# Reshaping a minibinder against the protease Prp

A valine on one helix of the target lies in the middle of this binding site, with side chains from several binder helices converging on it. The target is the ribosomal processing cysteine protease Prp from a Bacillota bacterium, and the binder is a helical miniprotein of 90 residues.

Target sequence: MTMIRIELYRTLHGEIKGFLVKGHAGMAEKGRDIVCAAVSVLTQTVVLGLTQYLGLQPEVKRKKGYLSCLLTQQEHREEVRAIFETMALGLKDIVGQYPDFVQMEEHRR

Starting binder: DKSLFSGMSDKEKKELIEMAKKLIEAIKNGSDDVADLLKEQFKKIKGAAALAFIAFAMAAALNAVSSDNPEKRNEALDKLQKNFEEEVFS

The predicted pose of the binder on its target:
Amino acid sequence: MTMIRIELYRTLHGEIKGFLVKGHAGMAEKGRDIVCAAVSVLTQTVVLGLTQYLGLQPEVKRKKGYLSCLLTQQEHREEVRAIFETMALGLKDIVGQYPDFVQMEEHRR
Amino acid sequence: DKSLFSGMSDKEKKELIEMAKKLIEAIKNGSDDVADLLKEQFKKIKGAAALAFIAFAMAAALNAVSSDNPEKRNEALDKLQKNFEEEVFS
């Protein structure tokens, strides 16, 4: 796989409840390696913020080239919103700069 | 900056700095083991240290894509790391 694909899941009210990232970072080509690292940092730190800072238990699946996170808990909603929206802003910026290497789709429901 | 880290021991501060250095090097190299690095490191930190590292990591990701010039982005990442180290040790 030579592209990172990101799915952002929002509720009908616009709140981010989860995301999926897939694609392989082990690229030989310059530029794609650094972009994969940046995406990985943004997404992984959200999972760690939810678990290690807020003490929440999102549903997380991790494997090579794949990370998914779904949060159904309603506690700490303002902190959760801040963490998720900061990630989304960073991901959108990366997609805007590297559209040939990263694509993001938003889904409601 | 000194209130965020005031509850940390010298050992904890050194471990946090070591984690920050490892993250920066992994980003510079475009390493695909960044996920494993973060997972292992966050087992070792909690509370205010975890929040500080999350903020640092997000800033690092954004600086990693701040320029198409590898030298300029590496310089930005090095400056971020140095500033973080100074905040931790202050």
């Amino acid at each position: 796989m030579t592209m990172i694909r990101i799915e952002l899941y929002r509720t009908l009210h616009g709140e981010i409840k989860g995301f999926l990232v897939k694609g392989h970072a082990g690229m030989a080509e310059k530029g794609r390696d650094i972009v994969c690292a940046a995406v990985s940092v943004l997404t992984q730190t959200v999972v760690l913020g939810l678990t290690q800072y807020l003490g929440l238990q999102p549903e997380v699946k991790r494997k090579k080239g794949y990370l998914s996170c779904l949060l159904t808990q309603q506690e700490h909603r303002e902190e959760v919103r801040a963490i998720f929206e900061t990630m989304a802003l960073g991901l959108k910026d990366i997609v805007g700069q590297y559209p040939d290497f990263v694509q993001m789709e938003e889904h409601r429901r | 900056d000194k209130s965020l880290f005031s509850g940390m021991s010298d050992k904890e501060k050194k471990e946090l700095i070591e984690m920050a250095k490892k993250l920066i090097e992994a980003i510079k190299n475009g390493s695909d083991d960044v996920a494993d690095l973060l997972k292992e490191q966050f087992k070792k930190i909690k509370g205010a240290a975890a929040l500080a590292f999350i903020a640092f990591a997000m800033a690092a990701a954004l600086n990693a894509v701040s320029s198409d010039n590898p030298e300029k982005r590496n310089e930005a990442l090095d400056k971020l790391q140095k500033n973080f180290e100074e905040e931790v040790f202050s």

That central valine is the target's Val41, and the mostly helical site around it is flanked by Ile34 and Tyr98 on one side and by Gln52 and Tyr53 on the other. All structures and binding outcomes here are computed, not measured. Each round edits the incumbent, the best design so far, and is judged against it.

## Around the target's Val41

Round 1 changes the binder's Lys28 to Arg and Ala61 to Leu. Looking at this pair, the predicted binding verdict is strongly unfavorable. Lys28, in helix 1, has no steady target contact, whereas Ala61, in helix 3, nestles against the target's Ala38, Val41 and Leu42. The variant cannot be placed reliably on the target. Leucine may be too large for that space, though neither edit is tested alone.

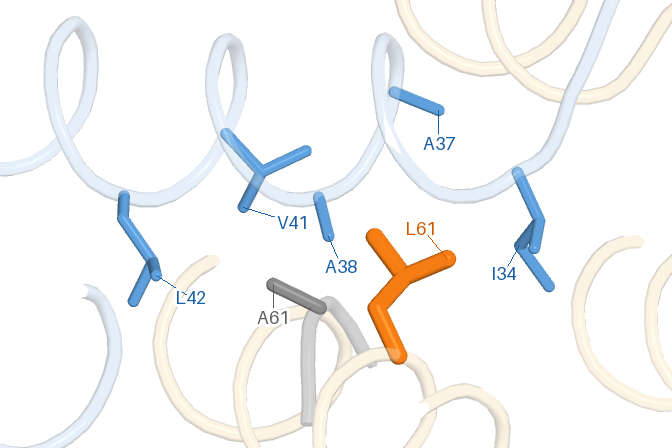
Ala61 to Leu beside the target's Ile34, Ala37, Ala38, Val41 and Leu42, with the old side chain gray, the new one orange and target residues blue. Only one of the repeated predictions is pictured each time, with dashes for its possible hydrogen bonds; only those that persist from model to model count as bonds in the text.

Round 2 changes the binder's Val34 to Asn. According to the prediction, this variant binds the target far worse than the incumbent. Val34, in helix 2, rests on the target's Val41, and with asparagine no dependable binding arrangement emerges. A polar amide probably pays to shed its water and gains little from a hydrocarbon neighbor.

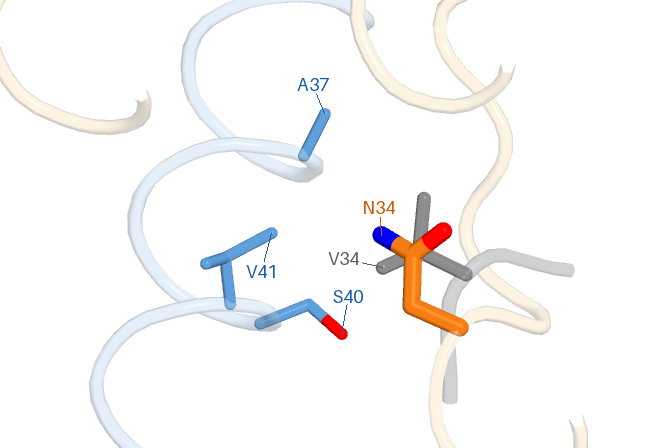
Val34 to Asn, with the target's Ala37, Ser40 and Val41.

## Binder helices 1 and 2

Round 3 changes the binder's Asn29 to Tyr. Owing to this edit, the modelled complex weakens. Asn29, in helix 1, makes no lasting contact with the target, yet the variant's position on Prp becomes uncertain. The contacts do not explain why.

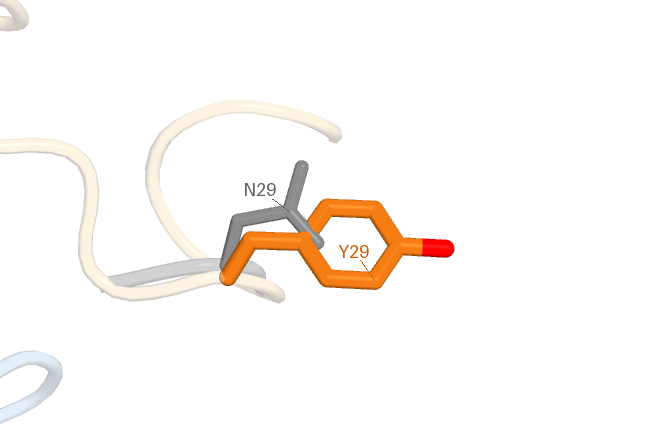
Asn29 to Tyr, with no target residue near enough to draw.

Round 4 changes the binder's Phe42 to Leu. Put simply, the edit is predicted to make this binder stick less tightly. Phe42, in helix 2, lies against the target's Leu48 and Gln52, and the leucine variant yields no trustworthy model of the complex. Leucine is still hydrophobic, so the ring's reach and flat face may be what matter.

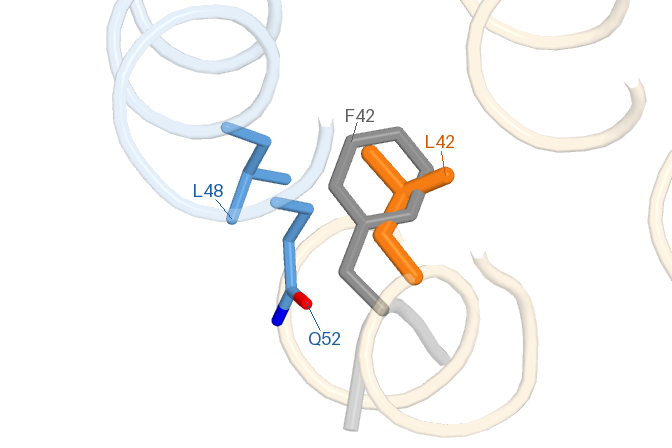
Phe42 to Leu, with the target's Leu48 and Gln52.

Round 5 changes the binder's Asp36 to Glu. As far as predicted binding goes, the edit is about neutral. Neither side chain at this helix 2 position engages the target steadily, and lengthening an acid while keeping its charge alters little. The starting design remains the incumbent.

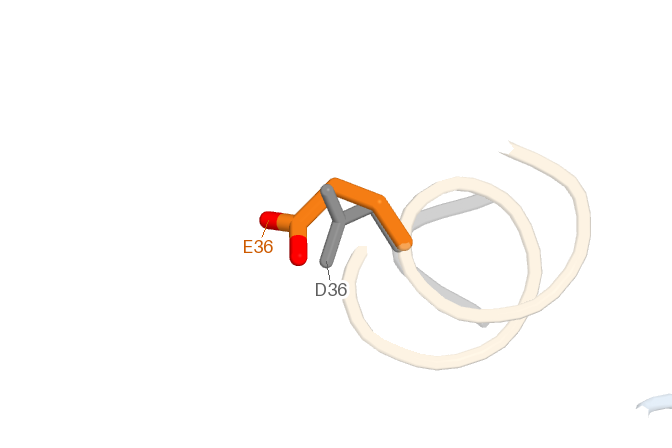
Asp36 to Glu, with no target residue within drawing range.

## Facing the target's Ser40 to Tyr53

Round 6 changes the binder's Ala50 to Lys. Looking at this edit, the computed binding verdict is strongly favorable. Alanine at this helix 3 position has no steady partner, while lysine reaches far enough to brush the target's Gln52 and Tyr53. Its long stem and terminal amine could suit an edge that is both aromatic and polar, although such light contact hardly explains so large a gain. Lys50 is carried forward.

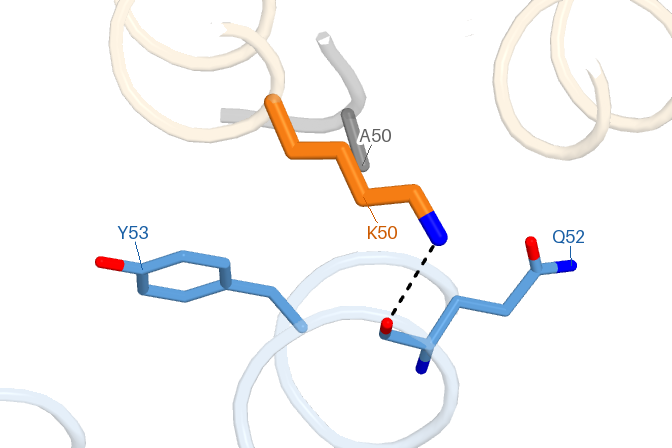
Ala50 to Lys, with the target's Gln52 and Tyr53.

Round 7 changes the binder's Ile17 to Val and Ala35 to Gly. According to the prediction, the variant binds better than the incumbent. Position 17, in helix 1, has no steady target contact before or after. In helix 2, Ala35 leans on the target's Gln44, whereas glycine only grazes Ser40 and Gln44. Losing a methyl group might let the helix settle more comfortably, but the credit cannot be divided. Both edits join the incumbent.

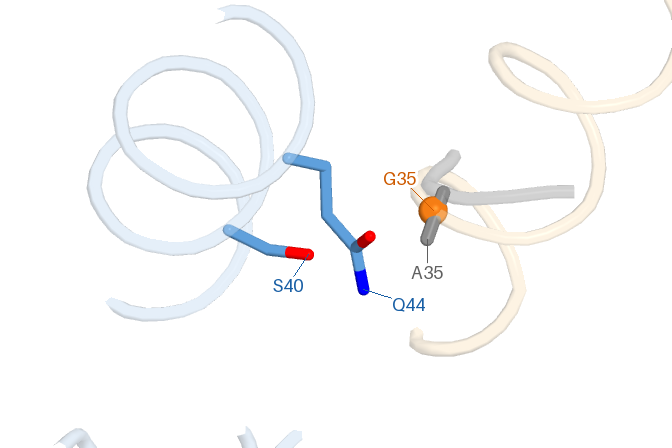
Ala35 to Gly, with the target's Ser40 and Gln44.

Round 8 changes the binder's Ala57 to Leu. Owing to this edit, the modelled complex weakens sharply. Ala57, in helix 3, lightly touches the target's Val41 and Thr45, and leucine presses on Thr45. Fuller contact need not mean a better fit: the extra bulk may hold the helix away from the surface.

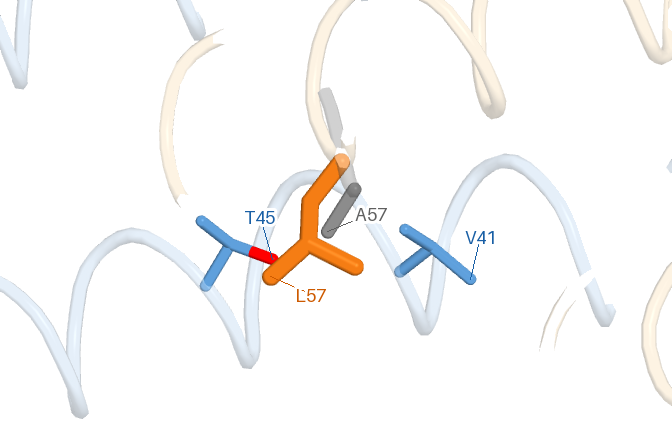
Ala57 to Leu, with the target's Val41 and Thr45.

## Along the length of the site

Round 9 changes the binder's Val65 to Ile. Put simply, the edit is expected to make this binder stick less tightly. Val65, late in helix 3, packs against the target's Val35, Ile94 and Tyr98, with a backbone hydrogen bond to Gln97. Isoleucine keeps most of this but exchanges Val35 for Asp93. Trading a nonpolar neighbor for a charged one plausibly accounts for the loss.

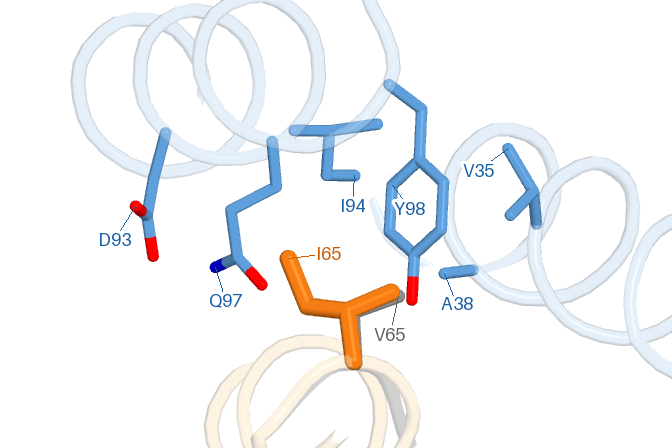
Val65 to Ile, with the target's Val35, Ala38, Asp93, Ile94, Gln97 and Tyr98.

Round 10 changes the binder's Phe42 to Tyr and Ala57 to Glu. As far as predicted binding goes, the pair is highly detrimental. In the incumbent, Phe42 rests on the target's Leu48 and Ala57 skims Val41 and Thr45; the variant finds no convincing placement. Burying a larger, charged residue at position 57 is a likely cost, but the tyrosine hydroxyl could also contribute.

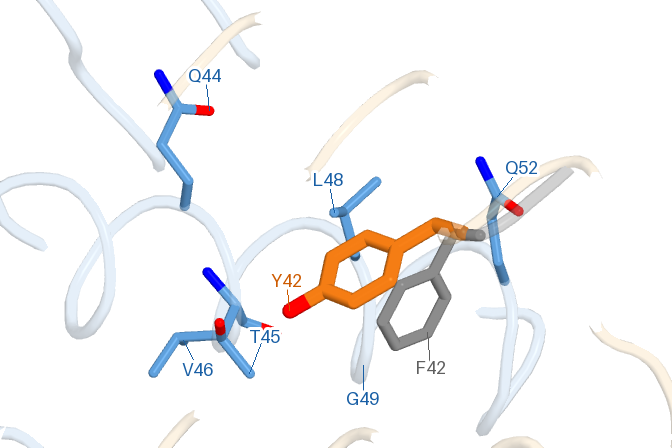
Phe42 to Tyr, with the variant laid onto the earlier design's pose beside the target's Gln44, Thr45, Val46, Leu48, Gly49 and Gln52.

Round 11 changes the binder's Lys28 to Asn and Lys50 to Ser. Looking at these edits, the predicted binding verdict is strongly unfavorable. In the current incumbent, Lys50 hydrogen-bonds to the target's Gln52, including its backbone, while serine merely brushes Gln52 and Tyr53. Asn28 gains a faint touch on the target's Ile34.

Elsewhere, the binder's Leu62, Val65 and Ser66 gain contacts with the target's Ile94, Tyr98 and Gln97, respectively. Meanwhile, the binder's Val34, Ile54 and Met58 lose their respective packing on the target's Val41, Tyr53 and Thr45. The binder may be tipping away from an edge that serine is too short to hold, though Asn28 could share the blame.

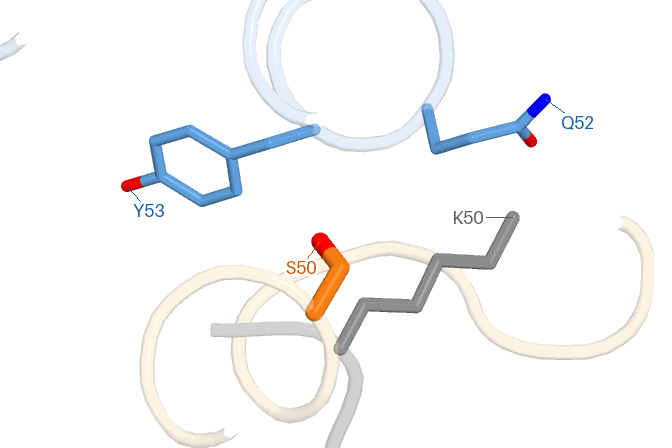
Lys50 to Ser, with the target's Gln52 and Tyr53.

Round 12 changes the binder's Leu38 to Phe. According to the prediction, this variant binds far worse than the incumbent. Leu38, in helix 2, sits against the target's Val41, and phenylalanine leaves the docking unresolved. A rigid ring probably cannot fit where the branched leucine does, even though both are hydrophobic.

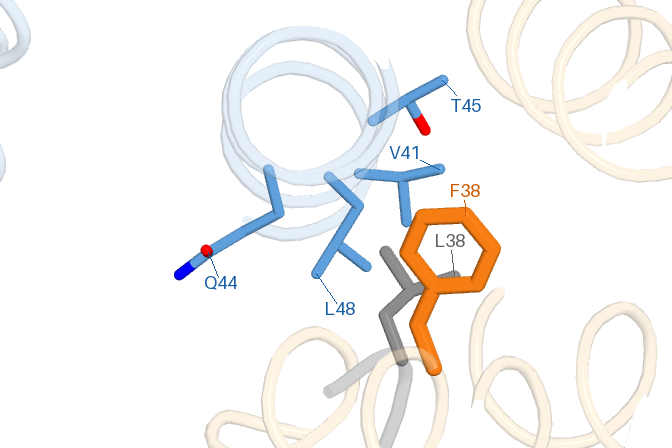
Leu38 to Phe, with the target's Val41, Gln44, Thr45 and Leu48.

Round 13 changes the binder's Lys50 to Trp. Owing to this edit, the modelled complex weakens greatly. Tryptophan spreads over the target's Leu48, Gln52 and Tyr53 but gives up lysine's hydrogen bonds. The binder's Ala57 settles onto the target's Thr45, while the binder's Met58 loses Thr45 and its Leu38 loses the target's Val41. Since alanine and the serine-bearing variant also trail lysine, this position seems to favor a long, flexible hydrogen-bond donor.

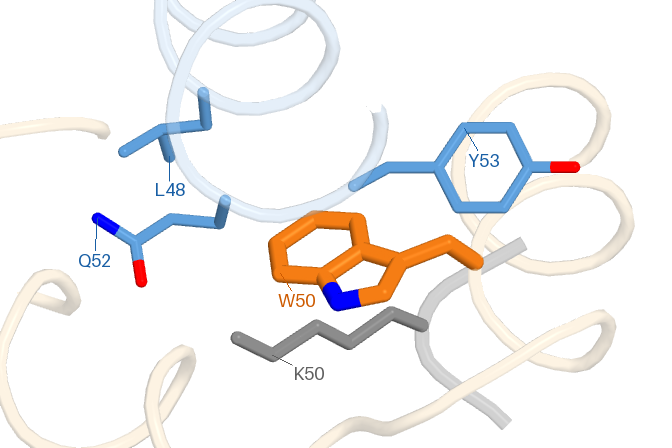
Lys50 to Trp, with the target's Leu48, Gln52 and Tyr53.

## The binder's loops

Round 14 changes the binder's Ser67 to Pro. Put simply, the edit is predicted to make this binder stick much less tightly. Ser67, in the loop after helix 3, just reaches the target's Tyr98, and proline has no steady contact. So faint a touch seems too little to explain the drop. Proline restricts the backbone and lacks an amide hydrogen, so it may distort the turn.

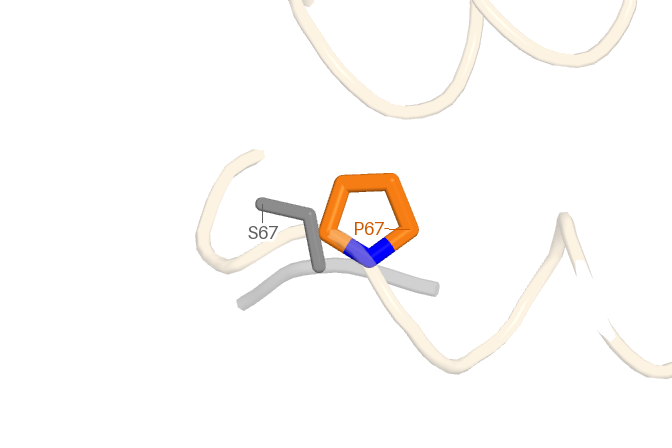
Ser67 to Pro, with no target residue close enough to show.

Round 15 changes the binder's Gly30 to Val and Ala64 to Gly. As far as computed binding goes, the pair is severely detrimental. Gly30, in the loop after helix 1, passes close to the target's Asp33, Ile34 and Ala37, and Ala64, in helix 3, packs on that same Ile34. The variant has no reliable bound structure. Valine could strain or crowd the turn, and glycine removes a packing methyl and can loosen a helix; either might be responsible.

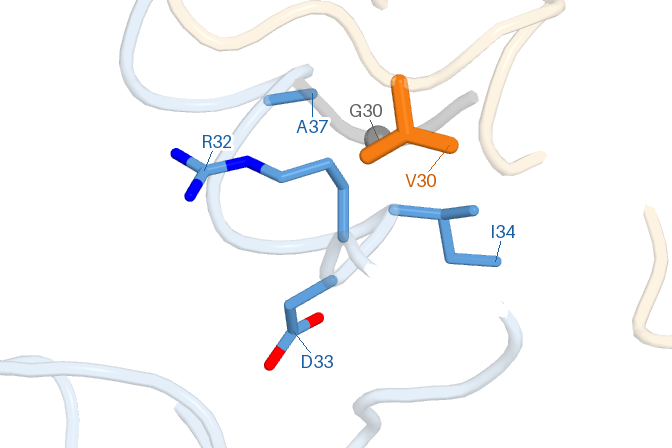
Gly30 to Val, with the target's Arg32, Asp33, Ile34 and Ala37.

## Binder helices 3 and 4

Round 16 changes the binder's Leu51 to Lys. Looking at this edit, the predicted binding verdict is favorable. Both side chains pack from helix 3 onto the target's Tyr53, and the binder's Met58 now also reaches the target's Met87. Lysine may suit this rim because its stem can cover the ring while its charge stays in water. Lys51 enters the incumbent.

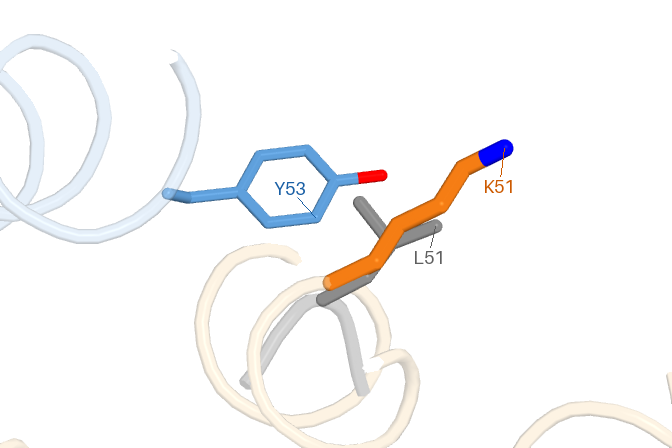
Leu51 to Lys, with the target's Tyr53.

Round 17 changes the binder's Arg73 to Gln. According to the prediction, this variant binds much as the incumbent does. Either residue lies against the target's Ile34 from helix 4, which suggests that the contact relies on the side chain's stem more than its charge. Arg73 stays.

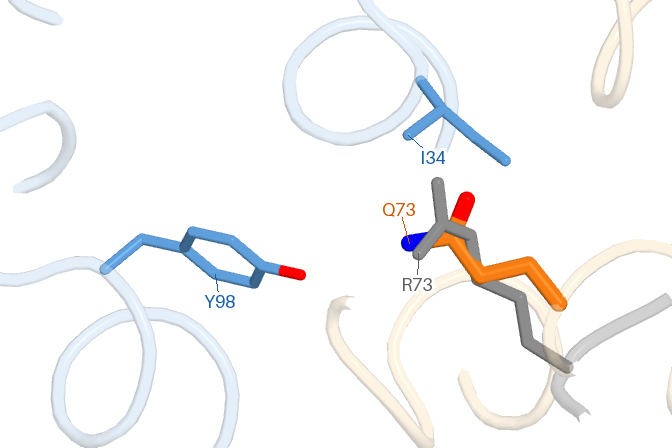
Arg73 to Gln, with the target's Ile34 and Tyr98.

Round 18 changes the binder's Ala57 to Leu again, now with Lys51 present. Owing to this edit, the modelled complex weakens. Alanine already packs on the target's Thr45 here, as does leucine. The binder's Asp68 gains a hydrogen bond to the target's Tyr98, but Lys50 loses its bond to the target's Gln52 backbone, and Met58 loses the target's Leu42 and Met87. As in round 8, added bulk seems to unseat helix 3.

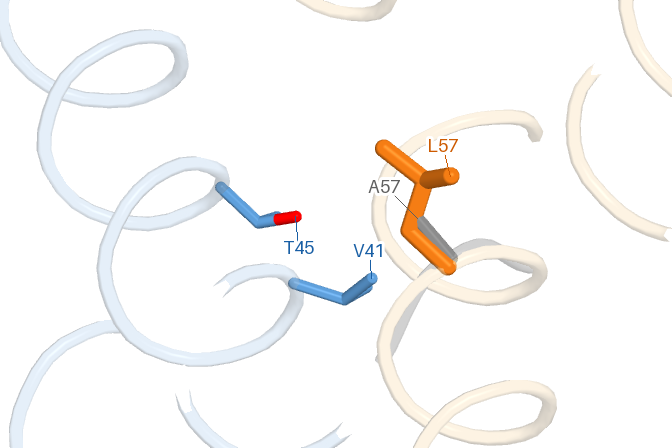
Ala57 to Leu in round 18, with the target's Val41 and Thr45.

## The whole interface

The best design is the incumbent from round 16, carrying Ile17 to Val, Ala35 to Gly, Ala50 to Lys and Leu51 to Lys. It is predicted to bind far better than the start, and its interface is modelled with confidence.

Final binder: DKSLFSGMSDKEKKELVEMAKKLIEAIKNGSDDVGDLLKEQFKKIKGAAKKAFIAFAMAAALNAVSSDNPEKRNEALDKLQKNFEEEVFS

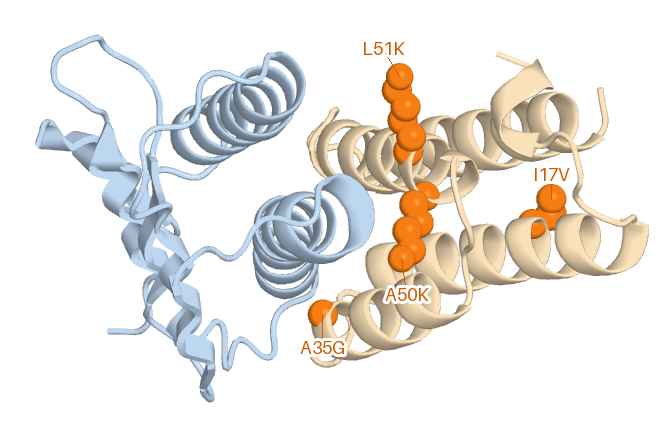
The final complex, with the target pale blue, the binder pale orange and side chains that differ from the start as orange spheres.

The predictions favor a closely fitted nonpolar center. The binder's Ile27, Val34, Leu38 and Ala61 surround the target's Val41, and the binder's Phe42 covers the target's Leu48 and Gln52. Along helix 3, Ile54, Met58 and Leu62 contact a surface that includes the target's Thr45, Met87 and Gly90, though no round tests them. The binder's Val65 suits the target's Ile94 and Tyr98 better than isoleucine does. Position 57 favors a small residue, and position 61 may as well, on the weaker evidence of a paired edit.

At the target's Gln52 and Tyr53, the predictions favor long, flexible side chains with polar tips: the binder's Lys50 to bond with the Gln52 backbone, and Lys51 to lie against Tyr53. Binder positions 36 and 73 tolerate the polar swaps tried.

On the binder, the predictions argue against a polar residue at 34, an aromatic ring at 38 or 50, a smaller aliphatic side chain at 42, extra bulk at 57, proline at 67 and, for unclear reasons, tyrosine at 29. They favor keeping the center snug and nonpolar and reaching the rim with lysines.